# Building an antibody interface on an IBR domain-containing protein

The target was an IBR domain-containing protein from the fungal order Polyporales, possibly just one domain of it. The binder was an antibody Fv, numbered sequentially along each chain.

Target sequence: MIVVNDFMFCKQHGSEYCHLCTCDHRDGNNHVLDLYNTFADNVEESGFSLEERTPLNAYSYGAVPVRRGSEDYKCTTHGTKDCERCFDWVGIVRREVQEAETQERWLERRRRYFERVDRD

Starting design: VH: QVQLQQSGAELVKPGASVKLSCTPSGFTFTNHLIQWVKQRPEQGLEWIGRIYPGEGDTKYDPKFQGKATITADTSSNTAYLQLSSLTSEDTAVYYCASSPGYGLGLYLPSYWGQGTTVTVSS VL: DIEMTQSPSSLGVSVGEKVTMSCKSSQNLQRPGLKINSLAWYQQKPGQSPKLLIYWGSTRASGVPDRFTGTGSGTDFTLTISSVKAEDLAVYYCQQYKSSPVTFGAGTKLELK

Here is the predicted structure of the unmutated complex.
Amino acid sequence: MIVVNDFMFCKQHGSEYCHLCTCDHRDGNNHVLDLYNTFADNVEESGFSLEERTPLNAYSYGAVPVRRGSEDYKCTTHGTKDCERCFDWVGIVRREVQEAETQERWLERRRRYFERVDRD
Amino acid sequence: QVQLQQSGAELVKPGASVKLSCTPSGFTFTNHLIQWVKQRPEQGLEWIGRIYPGEGDTKYDPKFQGKATITADTSSNTAYLQLSSLTSEDTAVYYCASSPGYGLGLYLPSYWGQGTTVTVSS
Amino acid sequence: DIEMTQSPSSLGVSVGEKVTMSCKSSQNLQRPGLKINSLAWYQQKPGQSPKLLIYWGSTRASGVPDRFTGTGSGTDFTLTISSVKAEDLAVYYCQQYKSSPVTFGAGTKLELK
């Protein structure tokens, strides 16, 4: 496994959840998310599902070894080890939670509108 | 309950090799890391290295490169520490310990085995 | 490597006394962006393996009595036992887990006067 900005990924594919490596680092990475208070207490009620959370991939976000054989990773965009902008895992997941909450509110308003129209 | 059962005491000659075992229970073997720690009275506690059994990934203190080899067998839920080219300096108690499988806790030995005494007779 | 320095090396006490011991690191152990420190305390009684007492600098491990308190941040840490019991006679080690290689302090031995 590799570690990029406190999150664990498979070494071969950079994936948090990898069928080919038969690894799932989401439980451990969700624990890190909890330390940053990323999840609301009633996440399931907002329409957000931990199992439906988009698995992260460090290589897709541009993680490369600092040097050949290094266990430290830098971003390709800024050349920064554990780059807070490229590997903002907490921010990425927070946005996903916020989008799920916003979508749920929109669907609720739409349902109430059609209920009024159909009353007659 | 979490337990780490270690193999029995070893009395070995200089130049030989020894392989110690550590069998944890009470947690999922592939979701935790296994640490190995050496203890000599005059030198205290020394971290040897760790393995992530889920992928077989290892990391060592440079001082133990070439001395120690850490492996795991997921079919038997057992981690191993092999020590080669034994000298009197290798006489110590060797502990295995488990640590959580997340980035901030990778190097935190939480539950410890009972230890295995290795004595290298000169 | 991060060097861990403990003081005192030994400490004589009577049952019921308050005890403090110090651990200093050569580098800052606080994680940027979080208010936790990658510092642990262990208790090792004679003939036994180490037992985790405190992690994150101040978080008590499960089953550890309230009389054990970890304080400090950055490079300076303290373990306090508010009222020593006979069963607390042991060597206490601090340990950093911020970076590899993992390093331990030399220990503080707590013994009866």
């Amino acid at each position: 496994m590799i570690v990029v900005n406190d999150f664990m990924f498979c070494k071969q594919h950079g994936s948090e959840y990898c069928h080919l490596c038969t690894c799932d680092h989401r439980d451990g990475n969700n624990h890190v998310l909890d330390l940053y208070n990323t999840f609301a207490d009633n996440v399931e009620e907002s329409g957000f599902s931990l199992e439906e959370r988009t698995p992260l991939n460090a290589y897709s976000y541009g993680a490369v070894p600092v040097r050949r054989g290094s266990e430290d990773y830098k971003c390709t965009t800024h050349g920064t080890k554990d780059c807070e902008r490229c590997f903002d895992w907490v921010g990425i997941v927070r946005r996903e939670v916020q989008e799920a909450e916003t979508q749920e509110r929109w669907l609720e308003r739409r349902r109430r509108y059609f209920e009024r129209v159909d009353r007659d | 309950q979490v337990q780490l059962q270690q193999s029995g005491a070893e009395l070995v000659k200089p130049g030989a090799s020894v392989k110690l075992s550590c069998t944890p229970s009470g947690f999922t073997f592939t979701n935790h890391l296994i640490q190995w720690v050496k203890q000599r009275p005059e030198q205290g506690l020394e971290w040897i290295g760790r393995i992530y059994p889920g992928e077989g990934d290892t990391k060592y203190d440079p001082k133990f490169q070439g001395k120690a080899t850490i492996t795991a067998d997921t079919s038997s839920n057992t981690a191993y520490l092999q020590l080669s080219s034994l000298t009197s300096e290798d006489t110590a108690v060797y502990y295995c310990a488990s640590s959580p499988g997340y980035g901030l806790g990778l190097y935190l030995p939480s539950y410890w085995g009972q230890g295995t005494t290795v004595t290298v007779s000169s | 490597d991060i060097e861990m320095t403990q003081s005192p090396s030994s400490l004589g006490v009577s049952v019921g006394e308050k005890v403090t011991m110090s651990c200093k690191s050569s580098q800052n152990l606080q994680r940027p962006g979080l208010k936790i420190n990658s510092l642990a305390w262990y208790q090792q009684k004679p003939g036994q393996s180490p037992k985790l007492l405190i992690y994150w600098g101040s978080t008590r491990a499960s089953g550890v009595p309230d009389r054990f308190t970890g304080t400090g941040s950055g490079t300076d840490f303290t373990l306090t036992i508010s009222s020593v019991k006979a069963e607390d006679l042991a060597v206490y080690y601090c340990q950093q887990y911020k970076s590899s290689p993992v390093t331990f302090g030399a220990g503080t031995k707590l013994e009866l006067k």

The site on the target included helical residues (His25, Gly28, His31, Val32, Leu35, Tyr36), strand residues (Val3, Met8, Cys10) and loop residues (Met1, Asp6, Lys11, Glu71). All structures and binding outcomes here were computed, not measured.

## CDR-L1 and target Tyr36

Trial 1 made the light-chain substitution Gly33Ile, where glycine had grazed target Tyr36. The predicted effect on binding was negative. Isoleucine packed against target Tyr36 and Glu84, and contacts formed elsewhere too, so the contacts did not explain the loss. Glycine's backbone freedom may have mattered more.

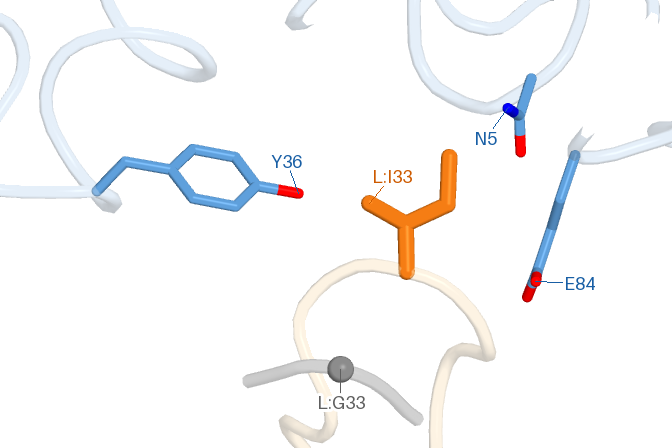
Light-chain Gly33Ile, with the old side chain gray, the new one orange, and target Asn5, Tyr36 and Glu84 blue. Here and below, any dashes link polar atoms that lie close in one sampled model; a bond that most other predictions lack is treated as absent in the text.

## The heavy chain around target Met1

Trial 2 combined heavy-chain Tyr52Asn and Asp57Ala. The tyrosine had rested against target Met1 and His25, while the aspartate had brushed Met1. The variant was expected to fall far short of the starting design, still the current lead. No reliable pose emerged, and neither substitution could be blamed individually.

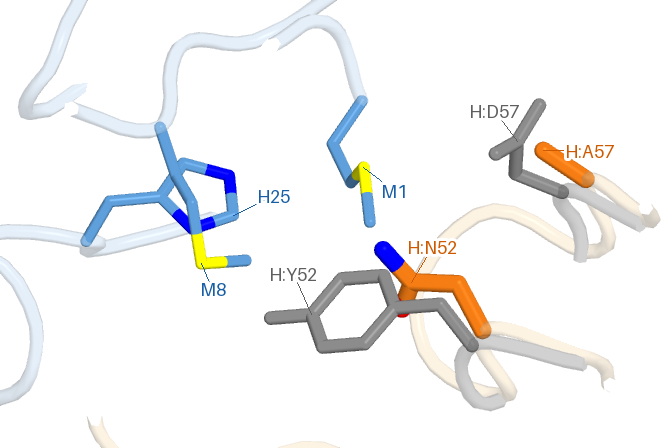
Heavy-chain Tyr52Asn and Asp57Ala, overlaid on the earlier pose, with target Met1, Met8 and His25.

Trial 3 tested heavy-chain Asp57Glu alone, at the same light contact with target Met1. The computed verdict was a large loss, with the binding arrangement left uncertain. Glutamate preserved the charge but added a methylene, suggesting that side-chain length mattered here.

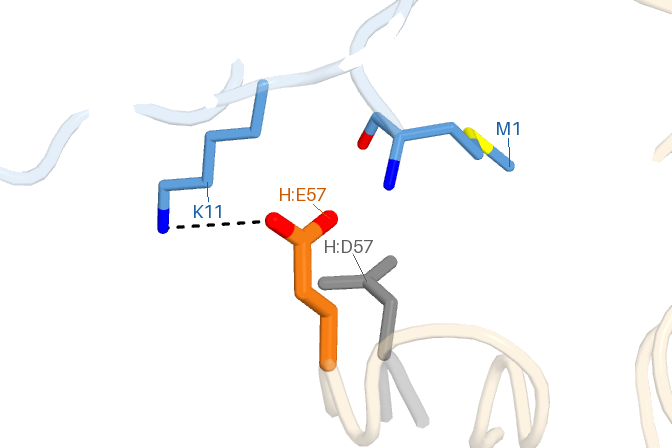
Heavy-chain Asp57Glu with target Met1 and Lys11.

Trial 4 paired heavy-chain Leu33Ile and Gly101Met. The leucine had skimmed target Met1, and the glycine target Met8 and Gly28. The modelled effect on binding was negative. Both new residues packed against target Met1, and the methionine also reached Met8. The extra packing perhaps came at a cost in loop shape.

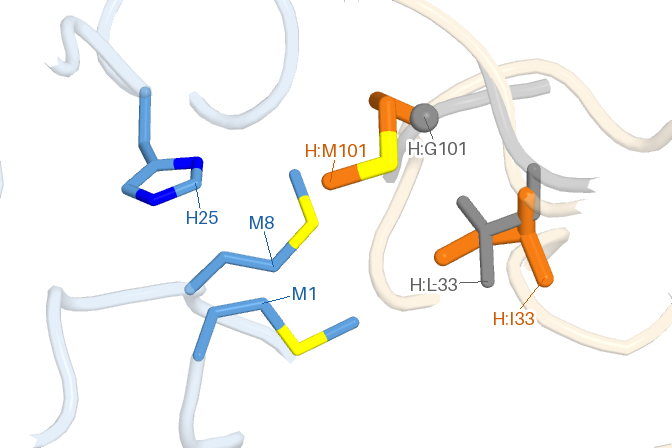
Heavy-chain Leu33Ile and Gly101Met with target Met1, Met8 and His25.

Trial 5 introduced heavy-chain Asn31Ser, at a CDR-H1 position without lasting target contact. The variant was expected to surpass the current lead, and replaced it. Serine made no lasting contact either, so any benefit was presumably indirect.

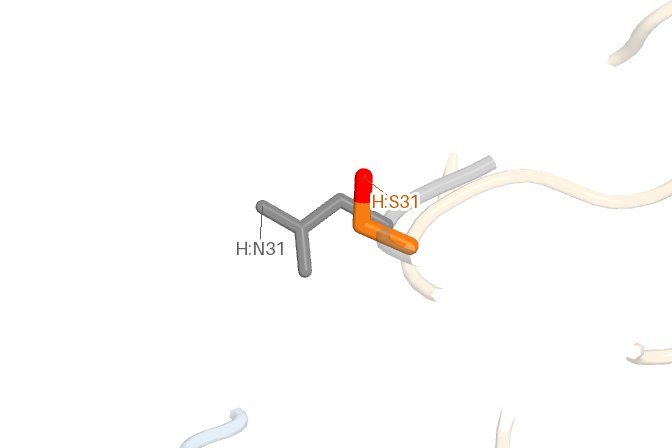
Heavy-chain Asn31Ser, with no target residue near enough to draw.

## CDR-H3 between helix and strand

Trial 6 made heavy-chain Tyr102Phe, where tyrosine had lain against target Gly28, His31 and Val32. The prediction was a loss. Phenylalanine kept the first two contacts but not Val32, so the hydroxyl may have helped seat the ring on the helix.

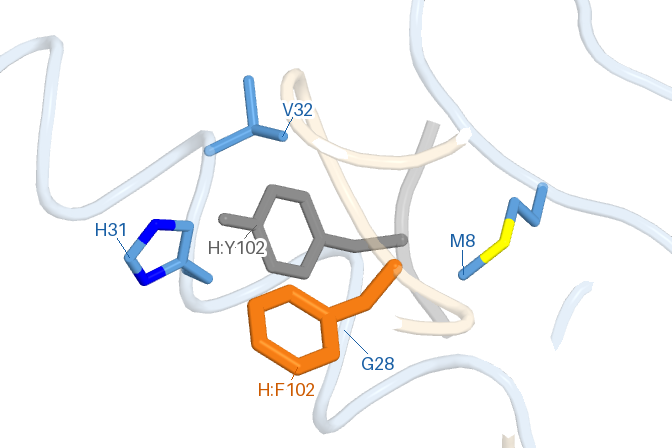
Heavy-chain Tyr102Phe with target Met8, Gly28, His31 and Val32.

Trial 7 combined heavy-chain Pro100Gly and Gly103Ala. The proline had made no persistent contact, and the glycine had lightly touched target Val3, Asp6 and Met8. The predicted effect on binding was strongly negative, and the variant could not be placed reliably. Exchanging rigid proline for flexible glycine might have loosened the loop, although that change was not isolated.

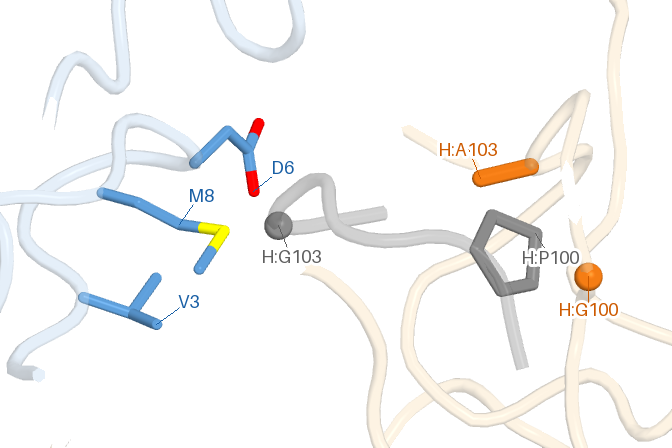
Heavy-chain Pro100Gly and Gly103Ala, overlaid on the earlier pose, with target Val3, Asp6 and Met8.

Trial 8 revisited heavy-chain Tyr102Phe, on the target helix, adding light-chain Pro101Leu at a position clear of the target. The variant was expected to roughly equal the current lead, which stayed. Phenylalanine again missed target Val32, and the new leucine made no steady contact. However, heavy-chain Arg50 gained a salt bridge to target Glu71 amid other rearrangements. Compared with trial 6, the light-chain substitution apparently compensated indirectly.

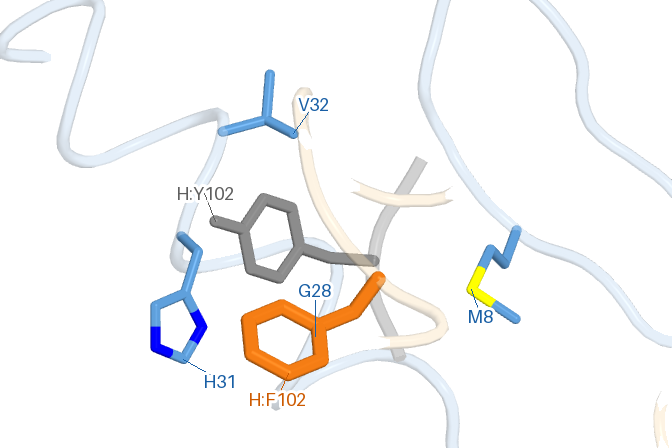
Heavy-chain Tyr102Phe with target Met8, Gly28, His31 and Val32.

## CDR-H2 and the target's N-terminus

Trial 9 made heavy-chain Arg50Lys, Tyr52Phe and Asp57Tyr. In the current lead, Arg50 had grazed target Met1, Tyr52 had packed against Met1, Met8 and His25, and Asp57 had hydrogen-bonded to the Met1 backbone. The computed verdict was a large loss. Lysine lost contact, phenylalanine kept only Met1, and the new tyrosine lay against Met1 and Val3. The pose shifted, breaking the hydrogen bond from heavy-chain Glu55 to the target Met1 backbone and the salt bridge from heavy-chain Lys59 to target Glu71. New salt bridges elsewhere apparently could not compensate.

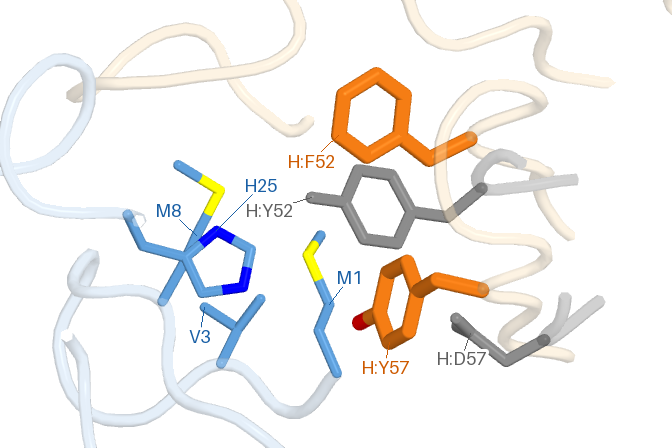
Heavy-chain Tyr52Phe and Asp57Tyr with target Met1, Val3, Met8 and His25.

Trial 10 tested heavy-chain Asp57Thr, at that hydrogen bond to the target Met1 backbone. The modelled effect on binding was negative. Threonine kept the bond, but heavy-chain Lys59 switched its salt bridge from target Glu71 to Asp72. Together with trial 3, this suggested that the position favored both aspartate's short reach and its charge.

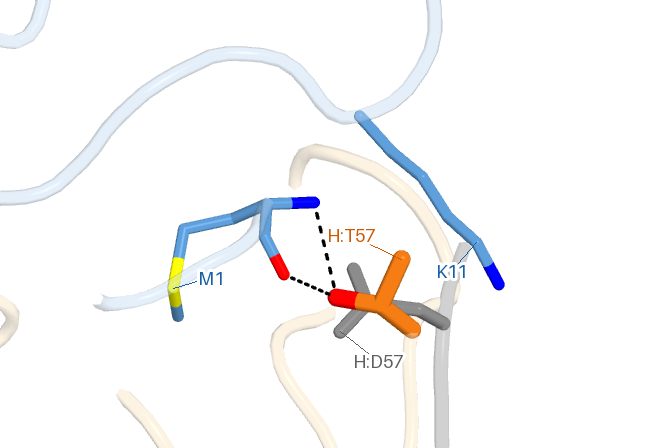
Heavy-chain Asp57Thr with target Met1 and Lys11.

## CDR-H3 and the target strands

Trial 11 combined heavy-chain Gly103Ala, Gly105Leu and Leu106Gln. Gly103 had brushed target Val3, Asp6 and Met8, Gly105 had made no lasting contact, and Leu106 had packed against Met1 and Met8. The variant was expected to outperform the current lead, and all three substitutions were carried forward. Alanine packed against target Val3 and Asp6, leucine stayed clear, and glutamine only skimmed Met1, Val3 and Met8. The added methyl may have filled a small gap, or replacing two glycines may have steadied the loop. Alanine was evidently tolerable here, casting suspicion on Pro100Gly in trial 7.

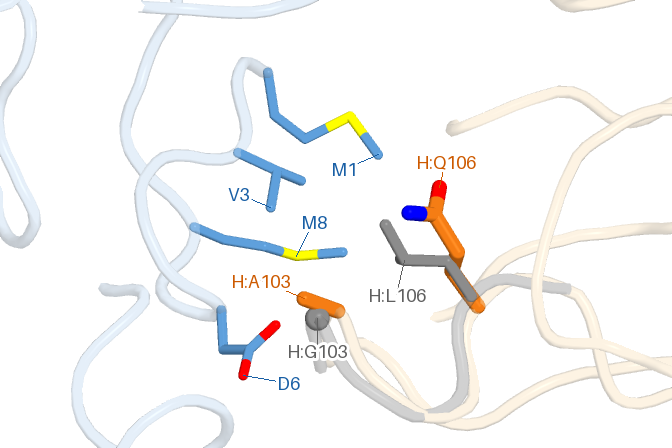
Heavy-chain Gly103Ala and Leu106Gln with target Met1, Val3, Asp6 and Met8.

## Polar contacts and the helical face

Trial 12 made heavy-chain Arg50Leu, Asp57Ile and Lys59His. The old residues had respectively grazed target Met1, hydrogen-bonded to its backbone, and formed a salt bridge with target Glu71. The prediction was a large loss, without a dependable pose. Removing three charged side chains probably dismantled the polar network of CDR-H2.

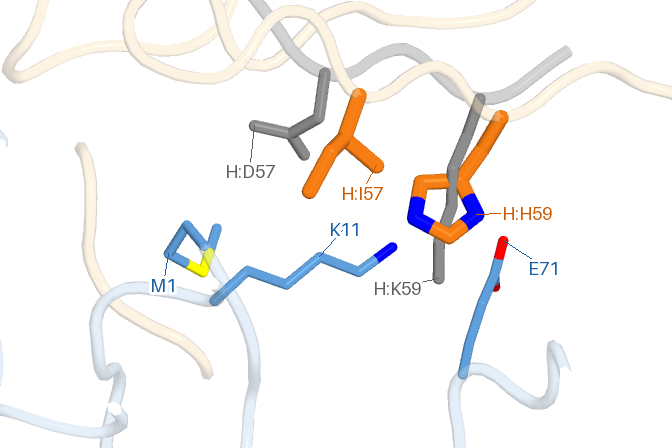
Heavy-chain Asp57Ile and Lys59His with target Met1, Lys11 and Glu71.

Trial 13 paired heavy-chain Lys59His, at the salt bridge to target Glu71, with light-chain Leu34Trp, where leucine had rested on target Leu35 and Tyr36. The predicted effect on binding was strongly negative. Histidine hydrogen-bonded to Glu71 without a salt bridge, and tryptophan kept both helical contacts. Lost charge pairing, excess bulk or both could have been responsible.

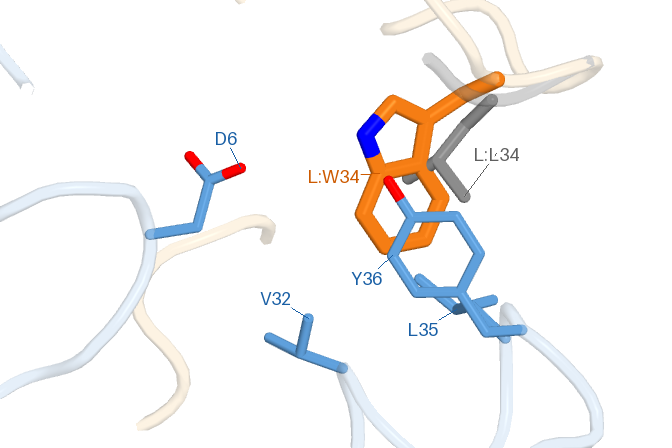
Light-chain Leu34Trp with target Asp6, Val32, Leu35 and Tyr36.

Trial 14 combined heavy-chain Asp57Gly and Leu104Trp. The aspartate had bonded to the target Met1 backbone, and the leucine had packed against target Asp6. The variant was expected to fall far below the current lead, and no trustworthy complex emerged. Glycine could not supply a side-chain hydrogen bond, and tryptophan may have crowded the interface.

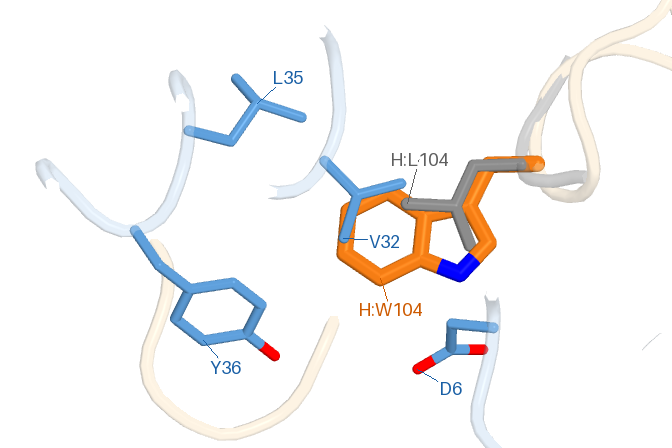
Heavy-chain Leu104Trp with target Asp6, Val32, Leu35 and Tyr36.

## Around target Met1, Asp6 and Leu35

Trial 15 made heavy-chain Leu33Ser and Arg50Pro. Both old residues had lightly touched target Met1, and the leucine also Met8. The computed verdict was a large loss. Neither replacement kept a steady contact, and heavy-chain Glu55 lost a hydrogen bond to the target Lys11 backbone. Proline may have distorted the strand supporting CDR-H2.

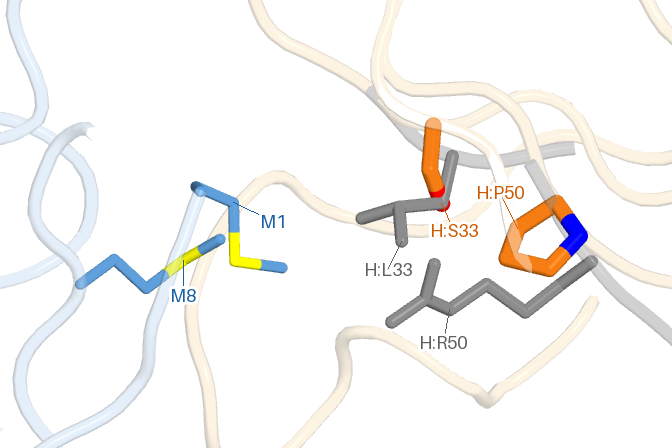
Heavy-chain Leu33Ser and Arg50Pro with target Met1 and Met8.

Trial 16 paired heavy-chain Tyr52Leu with light-chain Arg31His. The tyrosine had packed against target Met1 and His25, and the arginine had formed a salt bridge with target Asp6. The modelled effect on binding was positive, and the variant became the current lead. Leucine kept the Met1 contact, while histidine both hydrogen-bonded to Asp6 and packed against it. Heavy-chain Glu55 gained a hydrogen bond to target His25 but lost its contacts with Cys10 and Lys11. The smaller side chains may have fitted more closely, though their contributions could not be separated.

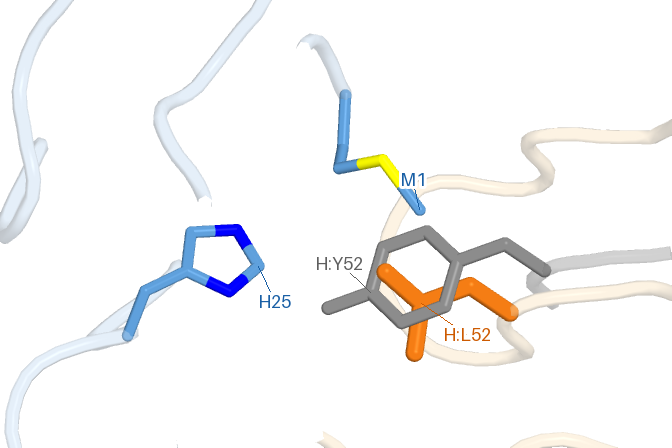
Heavy-chain Tyr52Leu with target Met1 and His25.

Trial 17 combined heavy-chain Leu104Ser and light-chain Leu34Ala. The first leucine had packed against target Asp6 and Val32, the second against target Leu35 and Tyr36. The variant was expected to fall far short of the current lead. Serine lost contact, alanine retained only Tyr36, and heavy-chain Tyr102 slipped off target Val32. Reduced hydrophobic coverage of the helix was the likely cause.

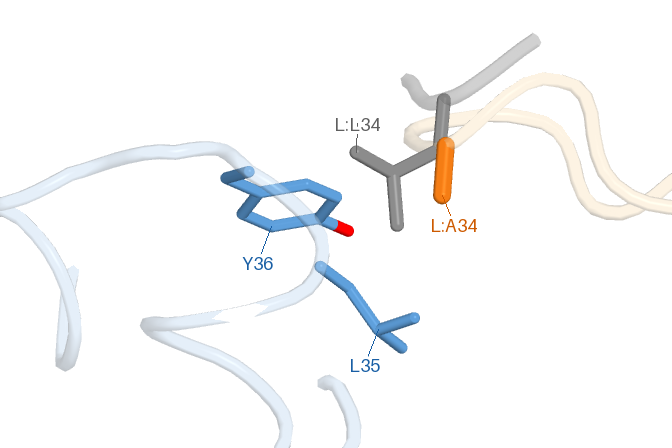
Light-chain Leu34Ala with target Leu35 and Tyr36.

## What the target favored

The best design came from trial 16 and was predicted to bind far better than the start, with a confidently modelled interface. It carried heavy-chain Asn31Ser, Tyr52Leu, Gly103Ala, Gly105Leu and Leu106Gln, plus light-chain Arg31His.

Final design: VH: QVQLQQSGAELVKPGASVKLSCTPSGFTFTSHLIQWVKQRPEQGLEWIGRILPGEGDTKYDPKFQGKATITADTSSNTAYLQLSSLTSEDTAVYYCASSPGYALLQYLPSYWGQGTTVTVSS VL: DIEMTQSPSSLGVSVGEKVTMSCKSSQNLQHPGLKINSLAWYQQKPGQSPKLLIYWGSTRASGVPDRFTGTGSGTDFTLTISSVKAEDLAVYYCQQYKSSPVTFGAGTKLELK

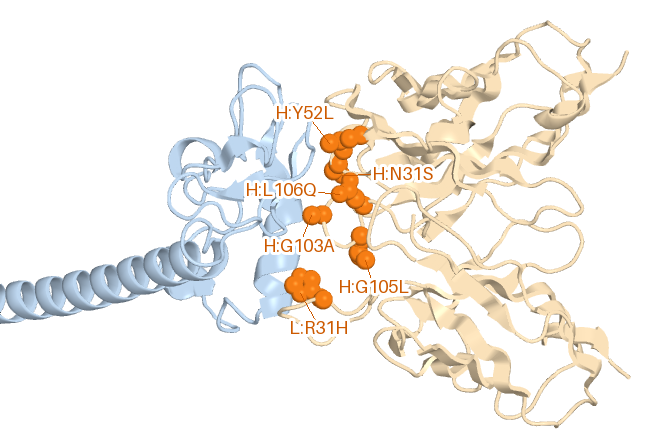
The final complex, with the target pale blue, the binder pale orange, and side chains differing from the start as orange spheres.

Around target Met1, the predictions favored short acidic heavy-chain Asp57 and hydrophobic Leu52, alongside the untested Glu55, which bonded to target Met1 and His25. Target Glu71 was best matched by positively charged heavy-chain Lys59. On the target helix, they favored aromatic heavy-chain Tyr102 and medium-sized hydrophobic side chains at heavy-chain 104 and light-chain 34. Near target Val3, Asp6 and Met8, the preferred set was small heavy-chain Ala103, polar heavy-chain Gln106 and hydrogen-bonding light-chain His31.

The predictions most consistently disfavored replacing heavy-chain Asp57. Within combined substitutions, they also argued against replacing heavy-chain Arg50, Lys59 or Pro100, and against greatly enlarging or shrinking the two helix-facing leucines. Added bulk at light-chain Gly33 was disfavored too, a reminder that more contacts did not guarantee better predicted binding.